Q: What is the target?

A: It is a TNase-like domain-containing protein from Chloroflexota, possibly just one domain of it. The site spans strands, loops and a helical stretch, with several arginines among hydrophobic side chains.

Q: The target sequence is: MPRGKVRRVVDGDTFQLKGGEYVRIAGLDAPELRQRGGLAAKRRLQSKMRQGTRVGLSMPMAKSYGRVVRKVTINQKKRY

The starting design, a 74-residue minibinder, is: HKSPDEIVAELIDSLINLDIALVEEGASPDDAAARYDAARRRFYEIAPYVSNPDLVEYGLDELAYVRADIEEHQ

Predicted starting complex, target first:
Amino acid sequence: MPRGKVRRVVDGDTFQLKGGEYVRIAGLDAPELRQRGGLAAKRRLQSKMRQGTRVGLSMPMAKSYGRVVRKVTINQKKRY
Amino acid sequence: HKSPDEIVAELIDSLINLDIALVEEGASPDDAAARYDAARRRFYEIAPYVSNPDLVEYGLDELAYVRADIEEHQ
């Protein structure tokens, strides 16, 4: 399984890898930042994916608006 | 009518999309810098009126990340 490191979380279902790629987490659908719950969803994802967190990544499943859709696992867990 | 909080949330989204254009889609660094400067000016005009401090924090973070990427590509 390909591995990467988190650079930063940008919203409740999208983060950036070290190296620049933006990943949209498959199977997670969070409100937009301006919508009710969007900030809470971002903070929840940030708590799991701090800068430098190592993640497992599926092969690309799709690409949407410059974001690569992937299944994501955090070390010792199978999925997010 | 958009509230200050909604305006800042939209500015954060525009900065995210600007960075994607720069790092993923090959957008011009000079064009990105101009768009960045406009967004930064607007953010600081609105930030004093934002009610949720998390939005100000996230906006400052996004500005810093995008600035670093623009500088790296120039």

How certain are the answers?

A: All structures and outcomes here are computed predictions, plausible but unconfirmed by measurement. Each step is compared with the reference, meaning the best design so far.

Q: Is the I20Q+E25Y+N52Y+Y58R variant going to bind the target worse?

A: Yes, it is predicted to be far worse, so the start remains the reference. Binder I20 rests against target Y22, G66 and R67, while binder Y58 lies on target L39, K42 and R43. An arginine there may be repelled, but the variant has no reliable pose, and the four replacements cannot be judged separately.

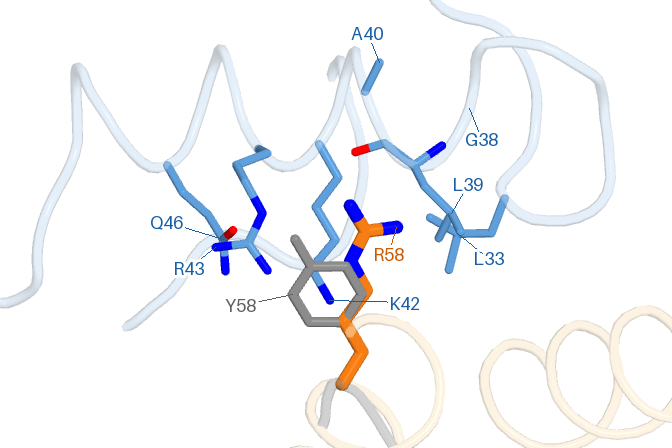
Y58R overlaid on the reference pose, with the old side chain gray, the new one orange and target residues including L39, K42 and R43 blue. Here and below, any dashes link polar atoms that lie close in one sampled model; the text follows the consensus of the predictions, so the two can differ.

Q: What is the net effect on binding of E25I+E62D?

A: A large predicted loss. Binder position 25 gives up only a glancing contact, and D62 keeps the salt bridge that E62 makes with target R8. Binder Y58 loses its hydrogen bond to target R43, but the contacts hardly explain so large a drop.

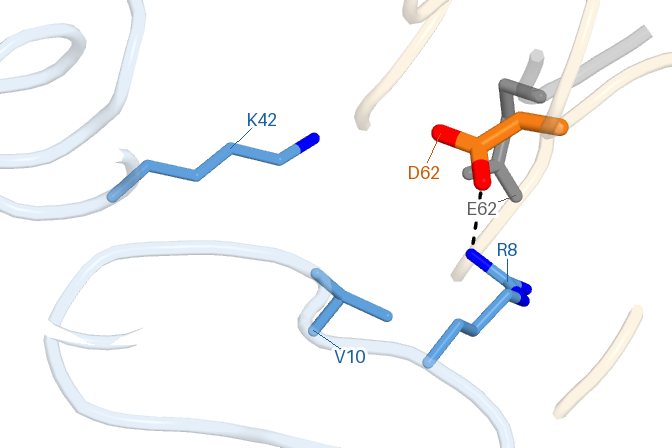
E62D beside target R8, V10 and K42.

Q: I'm worried E10D+L55V might wreck binding. Should I be?

A: Yes, binding is predicted to worsen greatly. Binder D10 still pairs with target R34, but the shorter V55 scarcely reaches target L39, which L55 packs against. Binder E57 also loses its salt bridge to target R43. Looser packing may contribute, though neither replacement is tested alone.

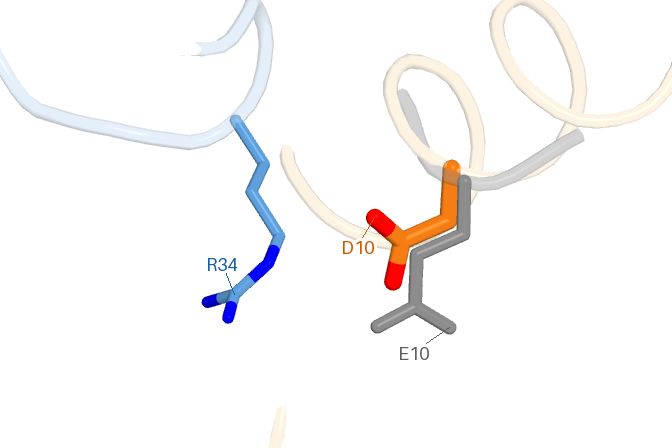
E10D beside target R34.

Q: Will the D13E+E25M variant bind worse?

A: No, it is predicted to bind better, and it becomes the reference. Binder D13 merely sits near the like charge of target E32. E13 does too, but it also packs against target L33, forms a salt bridge with R34 and hydrogen-bonds to the backbone of both. The extra methylene plausibly supplies the reach. Binder M25 settles against target G66, which E25 only grazes, so either replacement may help.

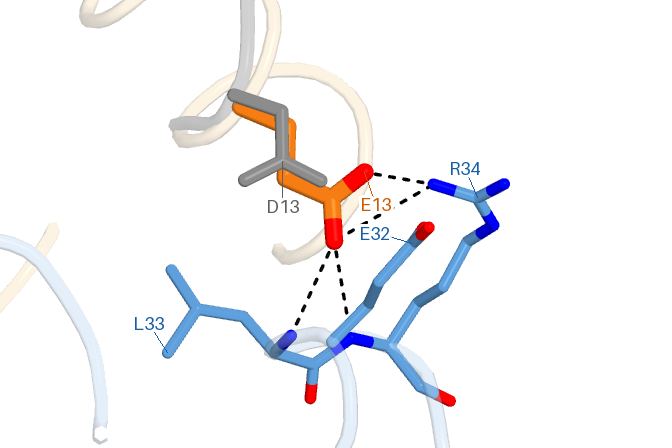
D13E beside target E32, L33 and R34.

Q: What is the net effect of giving this reference I20M+E24G+E62Q+Y65I?

A: A net loss in modelled binding. M20 keeps target Y22 and R67 but loses G66, and G24 lacks E24's hydrogen bond to the target Y22 backbone. Q62 trades a salt bridge with target R8 for a hydrogen bond, while I65 keeps target R8 but lets go of R7. Several small losses may add up.

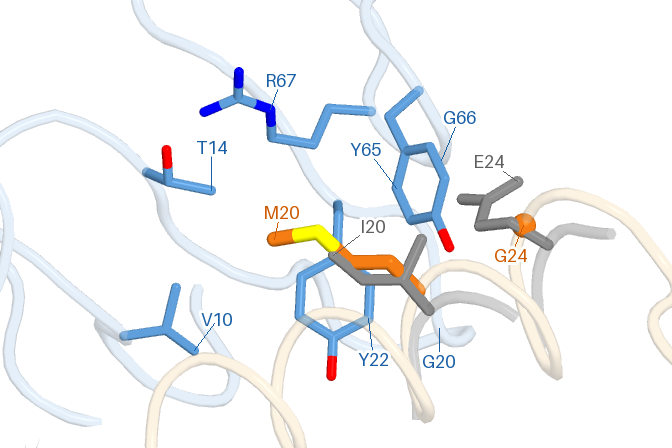
I20M+E24G near target Y22, G66 and R67.

Q: Should I worry that Y65R+D69L will wreck binding?

A: Yes, a steep decline is expected. Binder Y65 lies against target R7 and R8, and binder D69 forms a salt bridge with R7. R65 instead brings a positive charge close to R8, and L69 makes no lasting contact. Both replacements seem poorly suited to this basic patch.

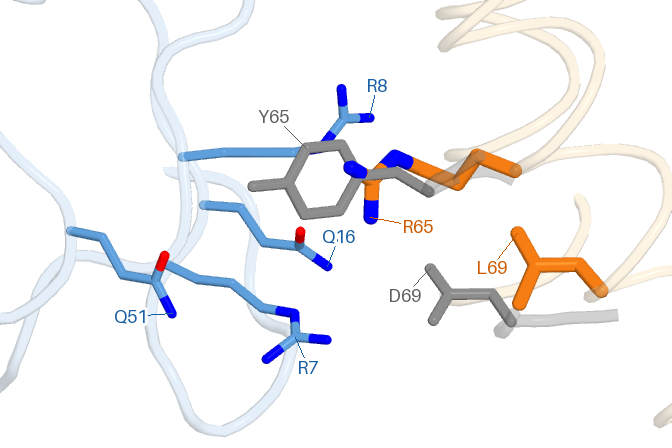
Y65R+D69L near target R7, R8, Q16 and Q51.

Q: Is the E62N+D69E variant going to bind worse?

A: Yes, far worse in the prediction. Binder N62 offers target R8 a hydrogen bond in place of a salt bridge. Binder E69, although still acidic, only brushes target R7. Losing both ion pairs is a likely cause, and it suggests that placement matters as well as charge.

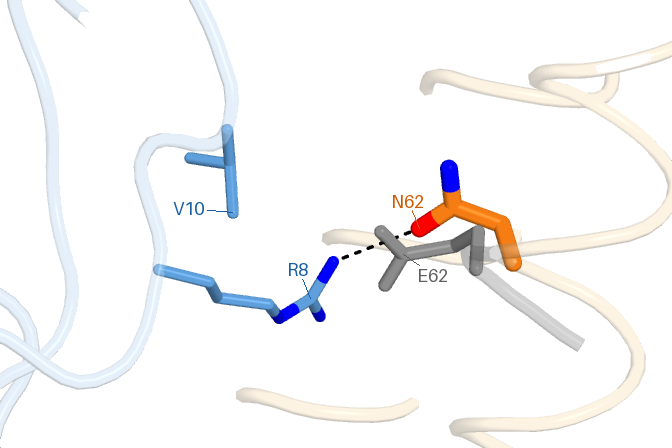
E62N beside target R8 and V10.

Q: What does E24I+N52D do to binding overall?

A: It gives a predicted gain, and both replacements carry forward. Binder I24 packs against target Y22, whereas E24 hydrogen-bonds to its backbone. In a binder loop, D52 grazes target L39, as N52 does, and now R43 too. Hydrophobic contact with the tyrosine and an acid near the arginine could each help.

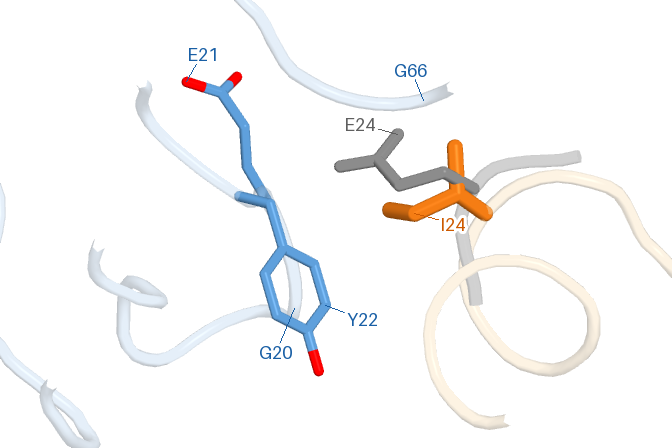
E24I near target G20, E21, Y22 and G66.

Q: I'm worried about E6N+D69N. Should I be?

A: Yes, computed binding falls sharply. In the reference, binder E6 only skims target R34, while binder D69 pairs with target R7. Removing two negative charges opposite a basic surface may be the cause, but the variant has no dependable pose to show it.

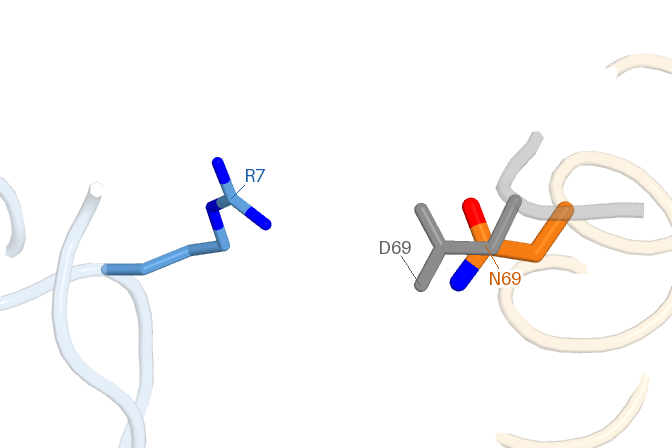
D69N beside target R7.

Q: Does the A9I+E13P+V23L+D69N variant bind worse?

A: Yes, it is predicted to be much worse. Binder A9 and E13 normally meet target L33 and R34, and binder V23 touches target G20. Proline may distort the binder's first helix, and the acids serving target R34 and R7 at positions 13 and 69 are gone. The variant's placement is uncertain, so these explanations are inferences.

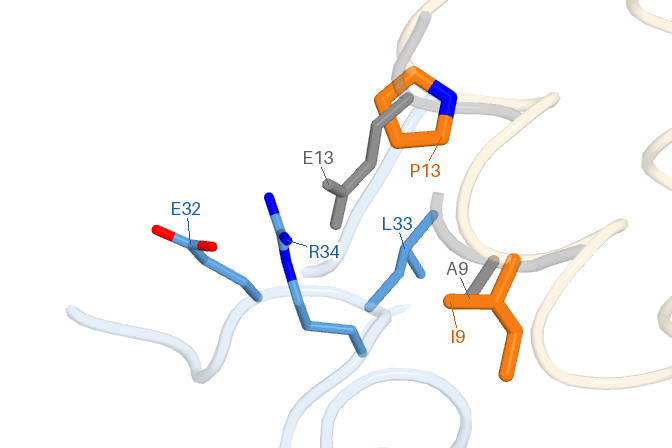
A9I+E13P beside target E32, L33 and R34.

Q: What is the net effect of A9V+I12L+I16Y+E62L?

A: A large loss in expected binding. In the reference, binder A9 and I12 contact target L33, binder I16 covers target V10, and binder E62 pairs with target R8. Added bulk might crowd this fit, and leucine cannot form a salt bridge, but no trustworthy pose emerges.

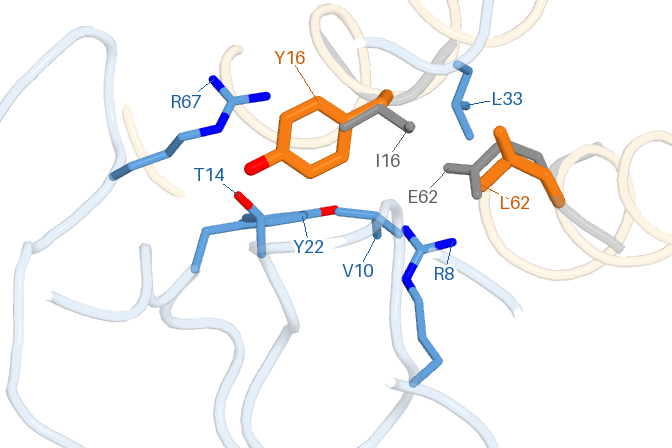
I16Y+E62L overlaid on the reference pose, near target R8, V10 and Y22.

Q: Could I12S+E13K+D19E+Y58W wreck binding?

A: Yes, it is predicted to weaken it severely. S12 removes a hydrophobic side chain from beside target L33, and K13 reverses the charge facing target R34. The other replacements enlarge binder residues that meet target R8 and Y22, and L39 and K42, respectively. With no settled pose, the blame cannot be divided.

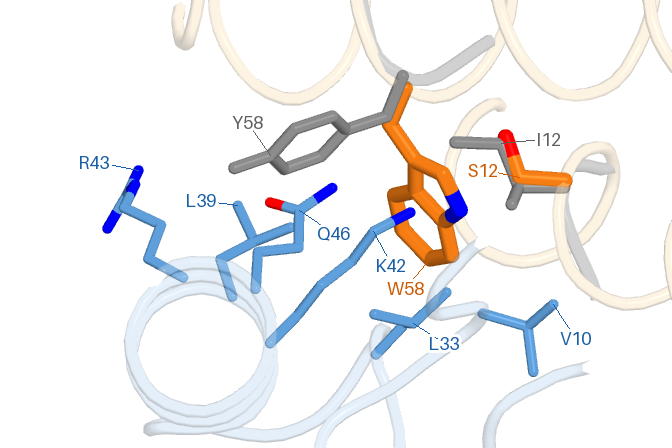
I12S+Y58W overlaid on the reference pose, near target L33, L39 and K42.

Q: Is the E6I+L11I+N17D+S51T variant going to bind worse?

A: No, better according to the prediction, and this step sets the new reference. Binder N17 makes only marginal contact with target R67 in the preceding design, whereas D17 forms a salt bridge with it. Binder position 6 still just skims target R34, and positions 11 and 51 have no stable target contact. The new ion pair is the likeliest explanation, although N17D is not tested alone.

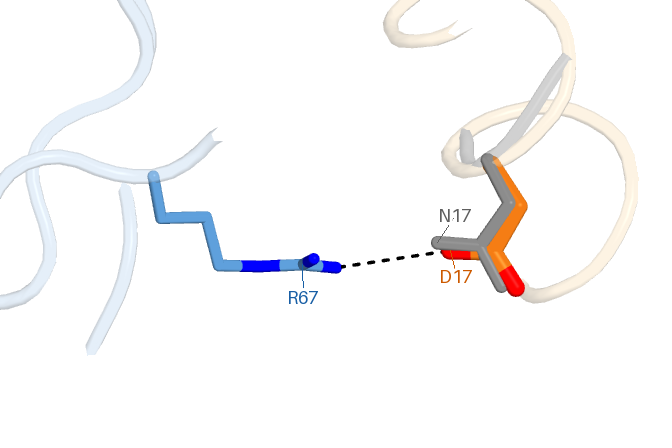
N17D beside target R67.

Q: What is the net effect of adding E13R+Y58W?

A: A large predicted loss. Binder E13 engages both the backbone and side chain of target R34, which an arginine would probably repel. Tryptophan lacks the hydroxyl of binder Y58, a residue that hydrogen-bonds to target Q46. Either could matter, and the variant cannot be placed reliably.

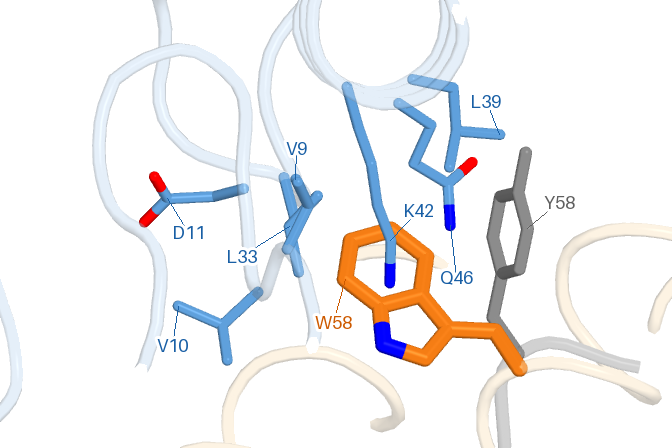
Y58W overlaid on the reference pose, near target L39, K42 and Q46.

Q: Should E13R+D69Y worry me?

A: Yes, modelled binding is far weaker. These replacements remove the binder's acids paired with target R34 and R7. Although R13 might seem to complement nearby target E32, nothing suggests that this compensates. The new contacts are unknown because the pose is uncertain.

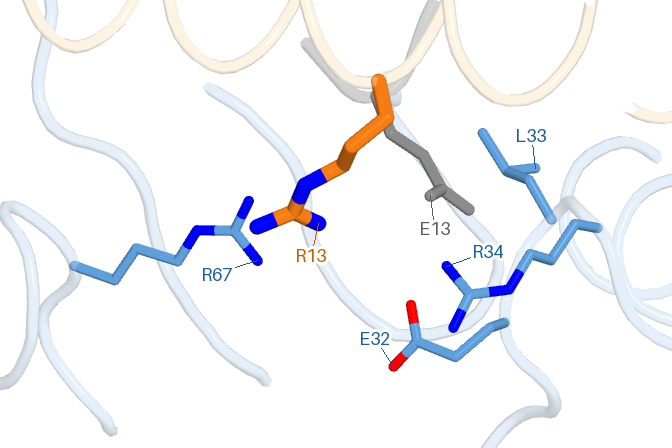
E13R near target E32, L33, R34 and R67.

Q: Will the D19E+Y58W variant bind worse?

A: Yes, it is expected to be far worse. Binder E19 keeps the salt bridge to target R8 and the hydrogen bond to Y22, but loses D19's packing on Y22 and its hydrogen bond to Q16. Binder W58 lies across target L39, K42, R43 and Q46 without the hydrogen bond to Q46. Binder D69 also loses its salt bridge with target R7, suggesting that the larger side chains disturb the wider fit.

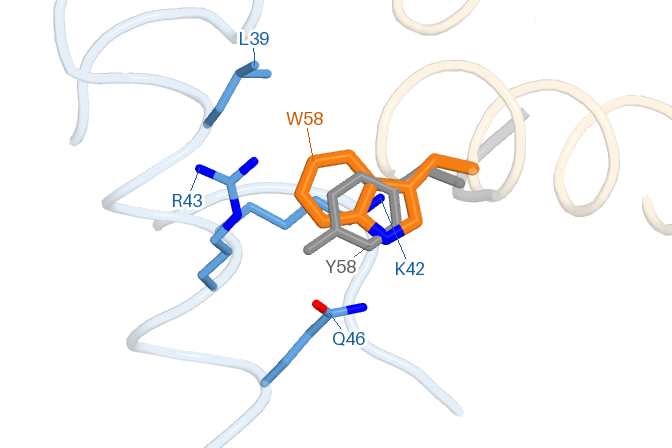
Y58W beside target L39, K42, R43 and Q46.

Q: What is the overall effect of E13D+D19E+I20V+Y65F?

A: A large loss in predicted binding, so the reference stands. Each replacement is conservative, yet together they alter the reach toward target R34, R8 and Y22 and remove a hydroxyl from the ring against target R7 and R8. Exact size may matter, but there is no reliable pose to confirm that.

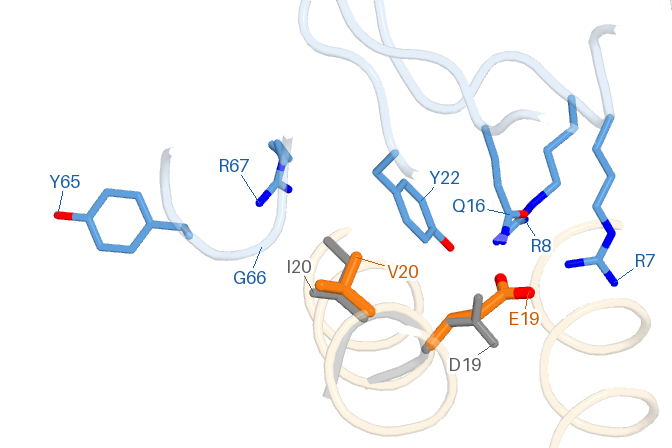
D19E+I20V overlaid on the reference pose, near target R8, Q16, Y22 and R67.

Q: Which design comes out best?

A: The one carrying E6I+L11I+D13E+N17D+E24I+E25M+S51T+N52D. It is predicted to bind far better than the start, and its interface is modelled with confidence.

Its sequence is: HKSPDIIVAEIIESLIDLDIALVIMGASPDDAAARYDAARRRFYEIAPYVTDPDLVEYGLDELAYVRADIEEHQ

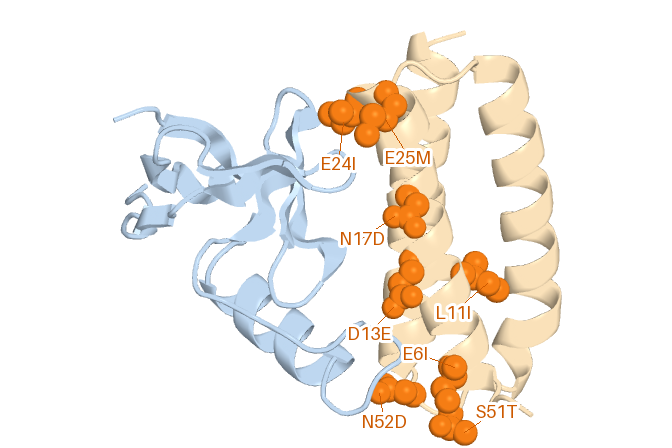
The whole final complex, with the target pale blue, the binder pale orange and side chains that differ from the start as orange spheres.

Q: What does this target want from a binder?

A: The predictions favor acids placed to meet its arginines. On the binder's first helix, E13 pairs with target R34 and holds the neighboring backbone, D17 pairs with target R67, and D19 with target R8. Further along the binder, D52 and D54 both pair with target R43 in the final design, E62 with target R8, and D69 with target R7.

They also favor closely fitting nonpolar side chains among those charges: binder A9 and I12 on target L33, I16 on target V10, I20 on target Y22, V23 on target G20, I24 on target G66, and L55 on target L39. Tyrosine suits binder position 58, against target L39, K42 and Q46, and binder position 65, against target R7 and R8.

Every step combines replacements, so single-position rules remain inferences. Still, the predictions argue against positive charges at binder positions 13, 58 and 65, proline in the first helix, tryptophan at 58, and removing the acids at 62 and 69. Aspartate and glutamate do not look interchangeable either: the favored design has glutamate at 13 and 62, and aspartate at 19 and 69.